# Mutating a nanobody at a mixed polar and aromatic site on a galectin

How does a binder cover a surface where charged side chains, aromatic rings and exposed backbone lie side by side? Burying nonpolar groups is generally favorable, but every polar group taken out of water needs a new partner, and both demands must be met in the same small space. This is the problem posed by our target, a galectin from the frog genus Ranoidea, at a site built from β-strands and their neighboring loops. All structures and binding outcomes here are computed by a model, and none is measured.

Target sequence: MAADGVVLNHLNLQSGHCVEVKAIIPEGCKGFAINLGKDHKNYLLHFNARFDLHGDTHKIVCNSKEDNAWGVEQRESFFPFQEGSETSICFKYDKDKINVQLSSGENFSFPARFPSDVISFLSLEGIQLKCLTLE

Starting binder, a 118-residue nanobody (VHH): QVQLQESGGGLVQAGGSLRLSCAASGTISSSSFMGWYRQAPGKEREFVATITYFGDAFYADSVKGRFTISRDNAKNTVYLQMNSLKPEDTAVYYCAVLGFRGGRDDYWGQGTQVTVSS

The predicted pose of the binder on its target:
């Protein structure tokens, strides 16, 4: 599915800047992911919203991946997503962390677990991109 | 159409190892993931492990550190290496090809029996 497989290999998200992902969550969505990092083996942030995916129900699960090895999961207490709805998620990179702001009002931070001058990679899985804004 | 065939099940003593294989016939989308689920007698089917096309693996808590999922995209085959097996791992293991959306394009194998004796 073309909308579910967006990959950007030359994103130039520098410290102090943010990227906003506006997207449609498809009807029947089992889950979606937004990945930010260097490439598909090196995620500073794997943001995974699970409706019914990987053994989880209505759970936001975040992690990092370094040289294809997953770090320790961080799980949030809220799940403000609905199938068939539009959502907007803003990721702000601040050298030692990524701040995540949901359009529903929730926010949290995720630690930057390995050094990176720039976030150069973004990919989307299971969600239909409407607009990507780099600030 | 995708058809799935599991192999590698059997009887093994506790502490032993097994490697399950599942070959898919037909074309698998790169937006699909493959996985293993299991069902013990009298229990509901439960998640064991999944792996994306790009190799991102996810595990149930009960098997983390003991089981390893991998896939060979050129052969449309997924593997489950099961180490340090326990009697509670006894189940029919089902291979699956699943989309990020429910229902229509999900494919399930017939299952392979794994029996772990004490």
């Amino acid at each position: 599915m073309a909308a579910d497989g967006v990959v950007l290999n030359h994103l130039n998200l520098q410290s102090g800047h943010c990227v906003e992902v506006k997207a449609i969550i498809p009807e029947g969505c089992k889950g979606f992911a937004i990945n930010l990092g260097k490439d598909h083996k090196n995620y500073l942030l794997h943001f995974n919203a699970r409706f019914d995916l990987h053994g989880d129900t209505h759970k936001i699960v975040c992690n990092s991946k370094e040289d294809n090895a997953w770090g320790v999961e961080q799980r949030e207490s809220f799940f403000p997503f609905q199938e068939g709805s539009e959502t907007s998620i803003c990721f702000k990179y601040d050298k030692d962390k990524i701040n995540v702001q949901l359009s529903s009002g929730e926010n949290f931070s995720f630690p930057a677990r390995f050094p990176s001058d720039v976030i150069s990679f973004l990919s989307l899985e299971g969600i239909q991109l409407k607009c990507l804004t780099l600030e | 159409q995708v058809q799935l065939q599991e192999s590698g099940g059997g009887l093994v003593q506790a502490g032993g190892s097994l490697r399950l294989s599942c070959a898919a016939s037909g074309t698998i989308s790169s937006s699909s993931f493959m996985g293993w689920y299991r069902q013990a007698p009298g229990k509901e089917r439960e998640f064991v492990a999944t792996i994306t096309y790009f190799g991102d693996a996810f595990y149930a808590d009960s098997v983390k550190g003991r089981f390893t999922i991998s896939r060979d995209n050129a052969k449309n085959t997924v593997y489950l290496q099961m180490n340090s097996l326990k009697p509670e791992d006894t189940a029919v293991y089902y291979c699956a090809v699943l989309g990020f959306r429910g229902g229509r394009d999900d494919y399930w194998g017939q299952g392979t029996q794994v029996t772990v004796s004490s």

Residues are numbered sequentially along each chain, without an antibody numbering scheme. Each variant is compared with the parent, the best design up to that point.

In the starting complex, the binder's CDR3 forms backbone hydrogen bonds with target Gly28 and Lys30, and its Asp106 makes a salt bridge to Lys30. In CDR2, Thr50 hydrogen-bonds to target His54, Asp56 pairs with target Lys65, and Phe58 lies against target Arg50, His54 and Trp70. From CDR1, Phe33 meets target Leu53, while framework Phe47 covers target His54 and Gly55.

## R104Y

R104Y, in CDR3, is predicted to impair binding. Binder Arg104 has no consistent partner on the target, and with tyrosine in its place the model cannot dock the nanobody reliably. No lost contact explains the result, although a residue outside the interface can still influence the shape or charge of its loop.

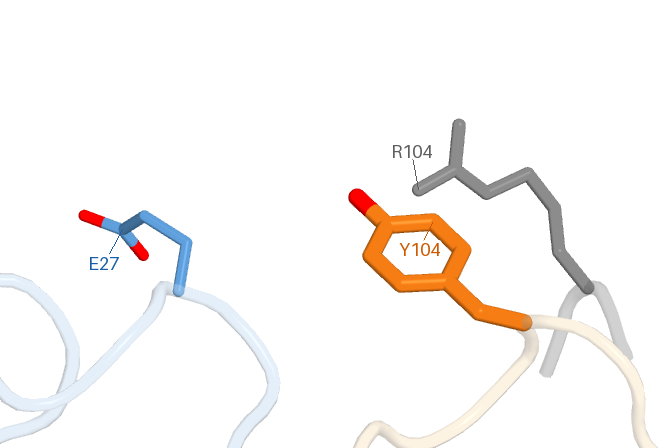
R104Y near target Glu27, with the old side chain in gray, the new one in orange and the target's residues in blue. In every panel, a dashed line is a polar contact in that particular model; the text counts only contacts that most of the models share.

## F58D

The CDR2 variant F58D ranks worse than the parent. Binder Phe58 rests against target Arg50, His54 and Trp70, all of which offer flat groups to an aromatic ring. Aspartate could in principle pair with the arginine, but the variant's position on the target is uncertain. A small carboxylate that is costly to dehydrate probably substitutes poorly for the ring.

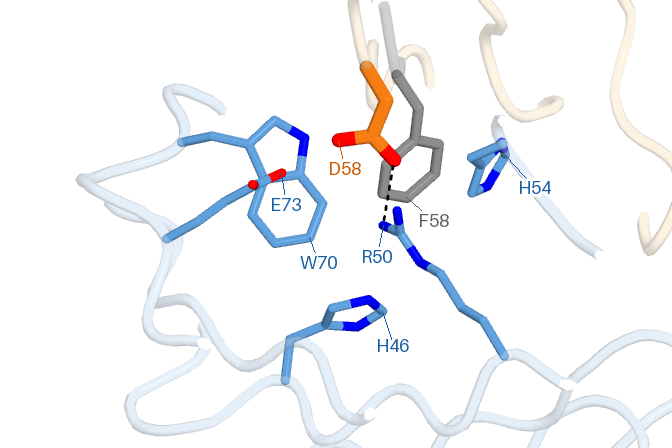
F58D with target His46, Arg50, His54, Trp70 and Glu73.

## F100W

F100W, in CDR3, is predicted to improve binding greatly. Binder Phe100 makes a backbone hydrogen bond with target Lys30 and lies against Leu53, Glu125 and Gly126. Tryptophan keeps all of this and also reaches target Gly31 and Phe32. Glycine has no side chain to shield its backbone, so the broader indole plausibly covers a surface that the phenyl ring leaves open. This variant becomes the parent.

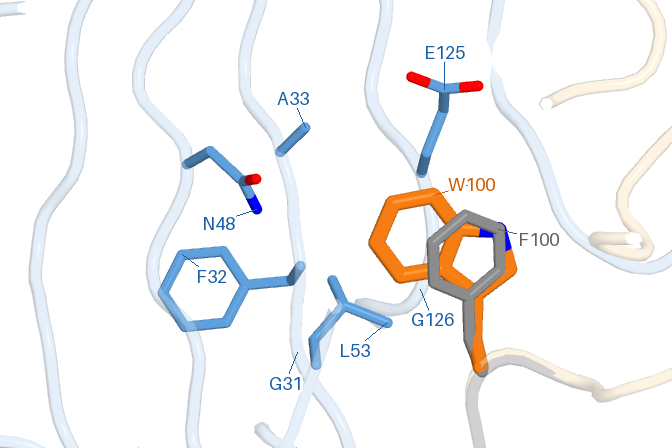
F100W among target Gly31, Phe32, Ala33, Asn48, Leu53, Glu125 and Gly126.

## S31R

With S31R, in CDR1, predicted binding is essentially unchanged. Binder Ser31 makes no lasting contact, whereas arginine reaches target Gly5 and forms a salt bridge with Glu125. The cost of dehydrating the charges and restraining a flexible side chain may cancel the attraction, so a new contact need not be a net gain. The parent keeps its serine.

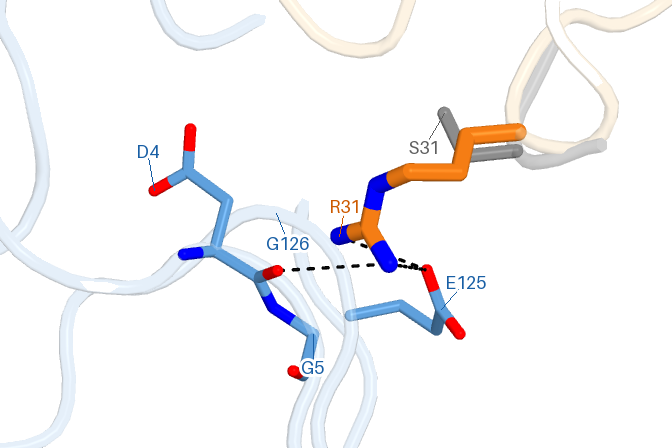
S31R with target Asp4, Gly5, Glu125 and Gly126.

## R104Y with Trp100 present

On the Trp100 parent, the predicted effect of R104Y is negative. Binder Arg104 again lacks a regular partner, and the tyrosine only grazes target Ala2. Elsewhere, binder Ala57 gains a backbone hydrogen bond to target Trp70. These small additions do not account for the decline, and the mutation is dropped.

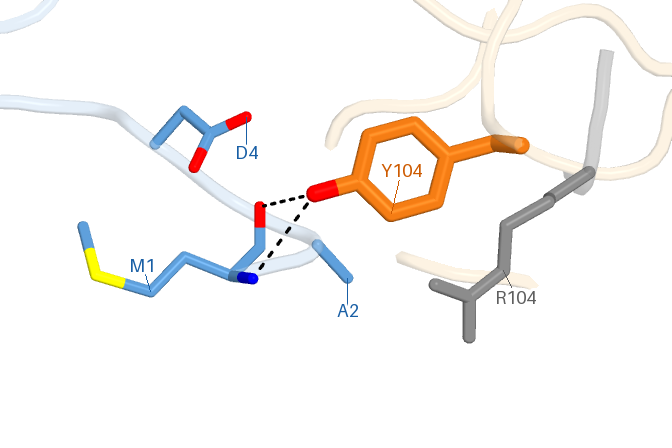
R104Y near target Met1, Ala2 and Asp4.

## S31D + L98F

S31D + L98F, which changes CDR1 and CDR3 together, ranks better than the parent. Binder position 31 stays clear of the target as either serine or aspartate. At position 98, leucine only brushes target Lys30, while phenylalanine settles against it.

An aromatic face suits lysine, since it can cover the hydrocarbon chain and may also attract the terminal charge. That makes Phe98 a plausible source of the gain, but neither mutation is tested alone. Both are carried forward.

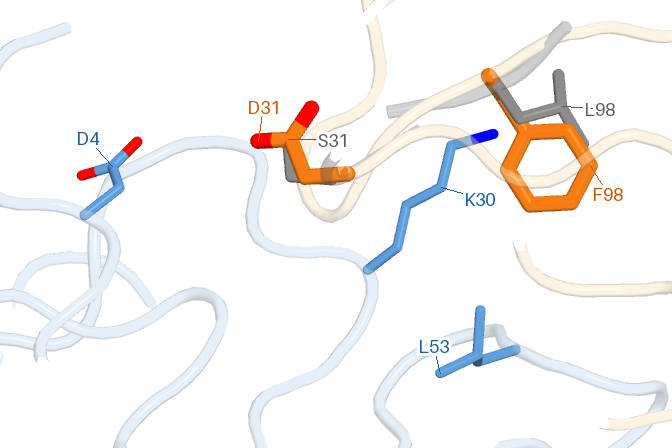
S31D + L98F with target Asp4, Lys30 and Leu53.

## R101N

R101N, in CDR3, is predicted to impair binding severely. Binder Arg101 lies against target Pro26 in this parent, and asparagine does too, so the contacts do not explain the loss. Asparagine is shorter and neutral, which suggests that arginine's reach or charge matters in a way that simple proximity does not reveal.

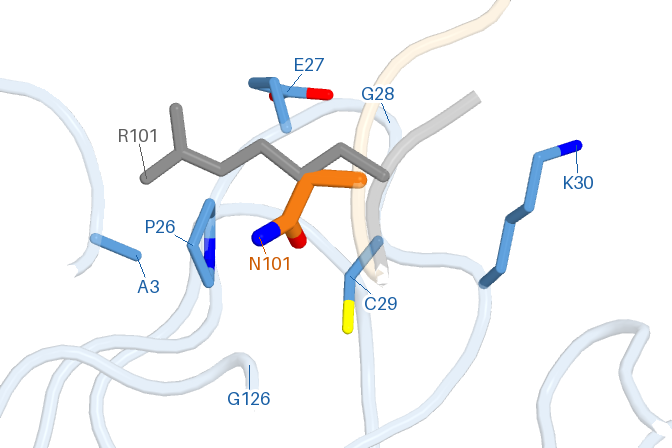
R101N beside target Ala3, the Pro26 to Lys30 loop and Gly126.

## R101L

R101L, at the same CDR3 position, ranks far worse than the parent. Leucine might seem a natural neighbor for the nonpolar ring of target Pro26, which Arg101 contacts, yet the model finds no dependable arrangement for this complex. Neither a small polar residue nor a hydrophobic one stands in for arginine. Both lack its long chain and charged guanidinium group, and either feature could be responsible.

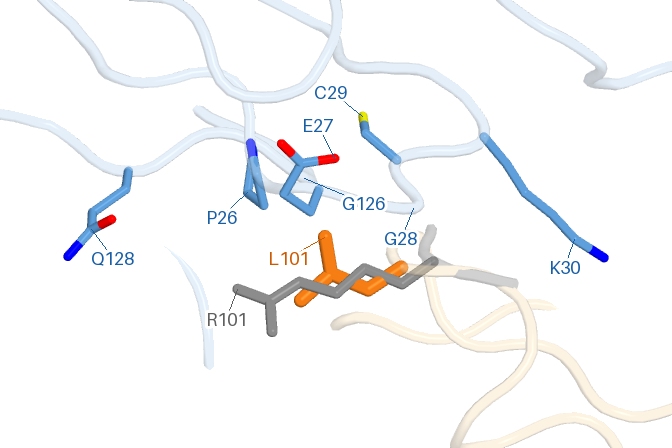
R101L beside the target's Pro26 to Lys30 loop, Gly126 and Gln128.

## F58S

For F58S, in CDR2, the predicted effect is strongly negative. In this parent, binder Phe58 spans target His54 and Trp70. Serine still meets the histidine but loses the tryptophan. Taken with F58D, this suggests that the position needs a side chain broad enough to lie against both target rings.

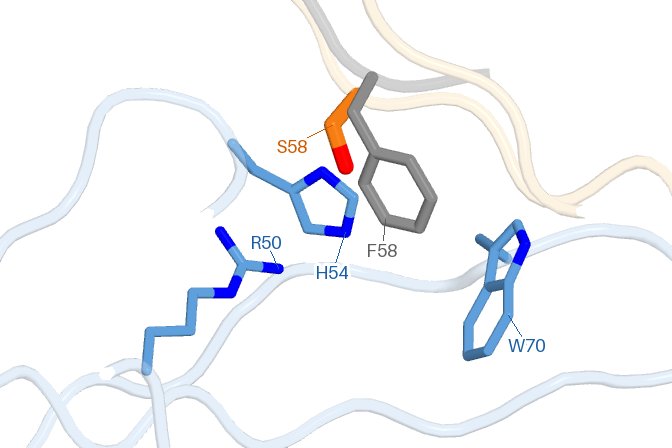
F58S with target Arg50, His54 and Trp70.

## F54R + G102A

The pair F54R + G102A, in CDR2 and CDR3 respectively, is predicted to improve binding. Binder Phe54 has no stable contact, and the arginine replacing it only skims target His40. Binder Ala102 keeps the backbone hydrogen bond that glycine makes with target Gly28 and now also fits snugly against that residue.

The added methyl group may fill a small gap and stiffen the loop, while arginine may suit an exposed position better than phenylalanine does. Their contributions cannot be separated here, and both enter the parent.

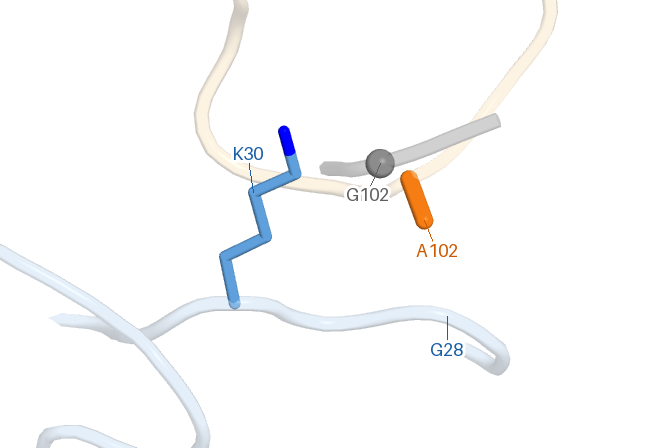
G102A, one of the two mutations, with target Gly28 and Lys30.

## F33Y + R101N

Combining CDR1 and CDR3 mutations in F33Y + R101N gives a variant that ranks far worse. In the current parent, binder Phe33 sits against target Leu53 and His54, while Arg101 lies along target Met1 and hydrogen-bonds to its backbone. The variant cannot be placed with confidence, so its contacts are unknown. R101N alone is unfavorable on an earlier parent, and this pair therefore says little about the tyrosine.

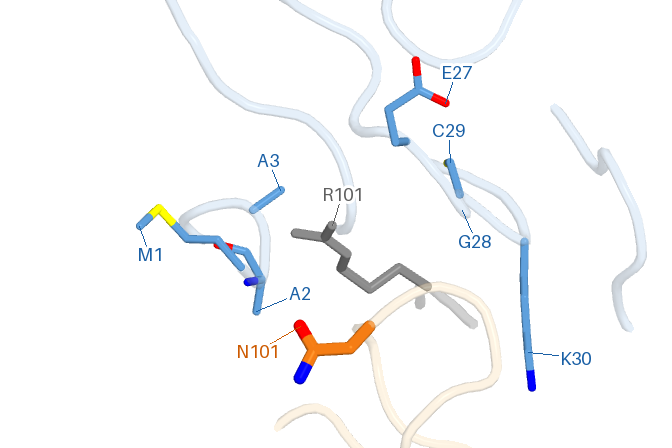
R101N in the double variant, overlaid on the parent's pose, near target Met1 to Ala3 and Glu27 to Lys30.

## R101N with Arg54 and Ala102 present

Made alone on this parent, R101N has a large negative effect on predicted binding. The arginine's hydrogen bond and side-chain contact with target Met1 disappear, and the nanobody moves on the target. Asparagine is left with only glancing contacts along target Pro26 to Lys30. Arginine may help hold CDR3 in place, although its own modelled partner differs from one parent to another.

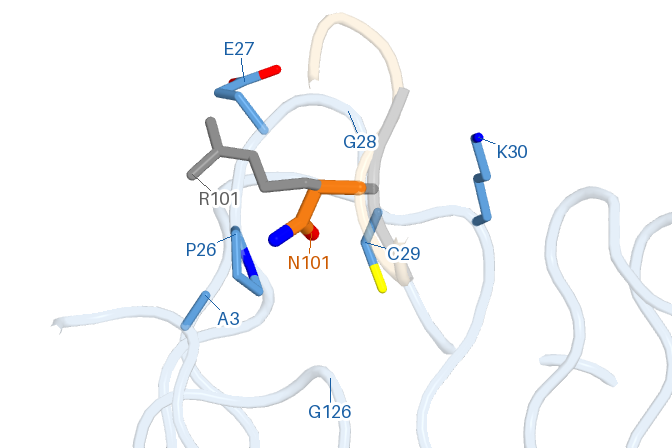
R101N with target Ala3, Pro26 to Lys30 and Gly126.

## D106K

The CDR3 charge reversal D106K is predicted to impair binding sharply. Binder Asp106 forms a salt bridge with target Lys30, and the mutation replaces that pairing with two positive charges close together. Binder Ala102 gains contact with Lys30, but evidently does not compensate. Lost attraction and added repulsion are the likely causes.

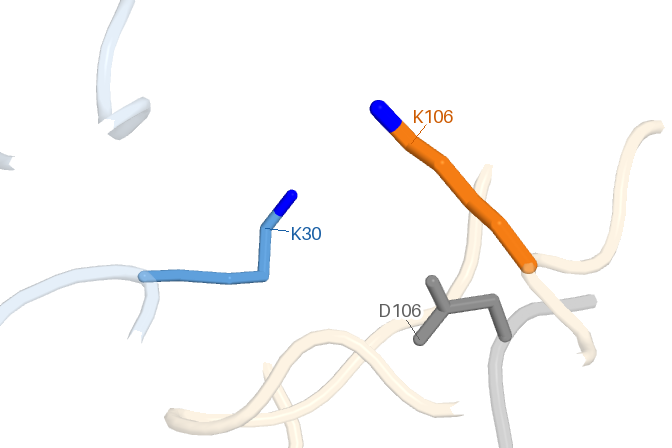
D106K beside target Lys30.

## A57T + R104Y

A57T + R104Y, in CDR2 and CDR3, ranks much worse than the parent. Binder Ala57 lightly touches target Trp70, whereas threonine has no persistent contact. Position 104 stays off the target with either side chain, and the nanobody adopts a different placement. Such small local differences do not explain so large a loss. R104Y is unfavorable on earlier parents, but the share due to A57T is unknown.

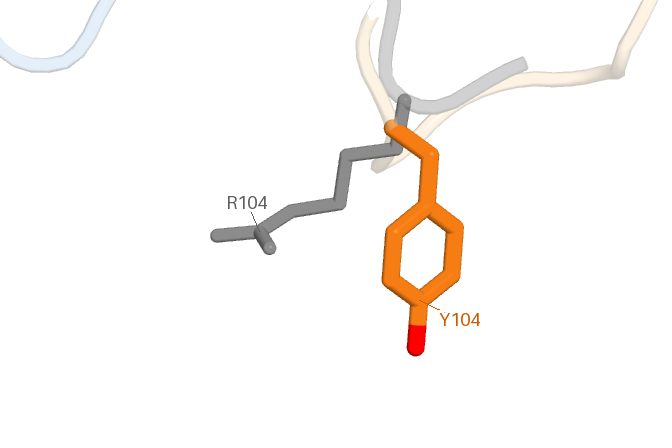
R104Y, with the parent overlaid on the variant's pose and no target residue near enough to be drawn.

## W100F + A102G

W100F + A102G restores two starting residues in CDR3, and its predicted effect is strongly negative. The backbone hydrogen bonds to target Lys30 and Gly28 both survive. However, binder Phe100 loses the tryptophan's contacts with target Gly31, Phe32 and Leu53, and Gly102 loses the alanine's close fit against Gly28.

Side-chain coverage thus seems to matter even when the backbone pairing is intact. The result agrees with F100W, though it does not isolate the value of Ala102.

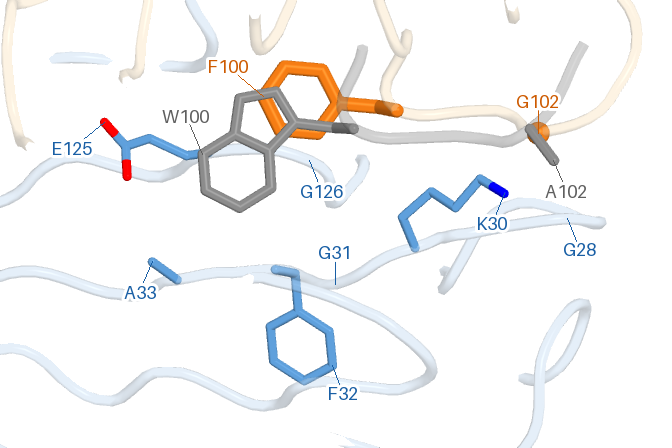
W100F + A102G with target Gly28, Lys30 to Ala33, Glu125 and Gly126.

## F33Y

On its own, the CDR1 mutation F33Y ranks far worse than the parent. Binder Phe33 lies against target Leu53 and His54, and adding a hydroxyl leaves the model without a trustworthy complex. The hydroxyl may crowd this spot or be buried without a hydrogen-bond partner, but there is no reliable structure to confirm either idea.

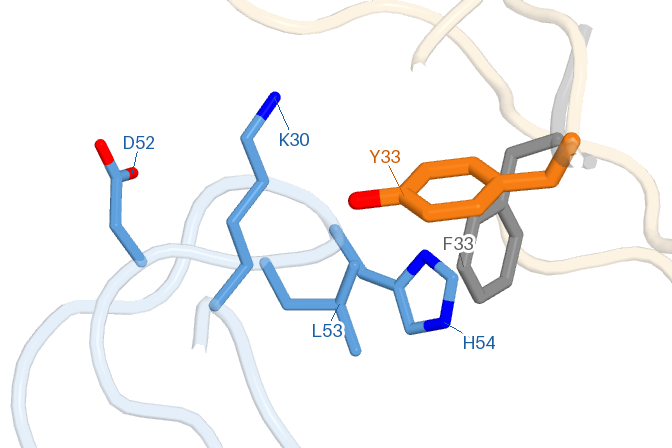
F33Y, overlaid on the parent's pose, with target Lys30, Asp52, Leu53 and His54.

## The resulting design

The best design overall carries S31D + F54R + L98F + F100W + G102A. It ranks far better than the starting nanobody in predicted binding, and its interface is modelled with confidence.

Final sequence: QVQLQESGGGLVQAGGSLRLSCAASGTISSDSFMGWYRQAPGKEREFVATITYRGDAFYADSVKGRFTISRDNAKNTVYLQMNSLKPEDTAVYYCAVFGWRAGRDDYWGQGTQVTVSS

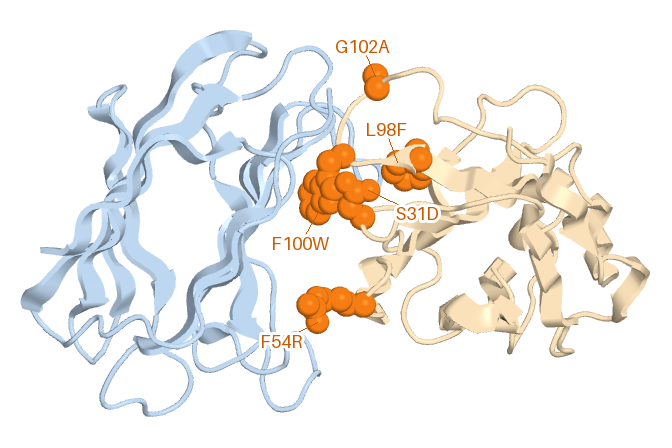
The whole final complex, with the target in pale blue, the binder in pale orange and the side chains that differ from the start as orange spheres.

## What this target wants from a binder

The predictions favor a CDR3 that pairs its backbone with target Gly28 and Lys30 and covers the surrounding surface. The clearest preference is for tryptophan at binder position 100, spreading across target Gly31, Phe32, Leu53, Glu125 and Gly126. Position 101 favors the long, cationic arginine, and position 106 an acidic partner for target Lys30. Phe98 against that lysine and Ala102 against Gly28 fit the same picture, but each enters with a second mutation, so its individual value is uncertain.

Around target Leu53, His54 and Trp70, the predictions favor phenylalanine at binder positions 33 and 58. Binder Phe47, Thr50 and Asp56 complete this patch with an aromatic contact, a hydrogen bond and a salt bridge, although none is tested by mutation. Positions 31 and 54 of the binder lie at the margins and show no clear requirement.

The models argue against a hydroxyl on the binder's ring at 33, small polar residues at 58, asparagine or leucine at 101, and a positive charge at 106. They also disfavor tyrosine in place of Arg104, even though that arginine makes no regular contact with the target.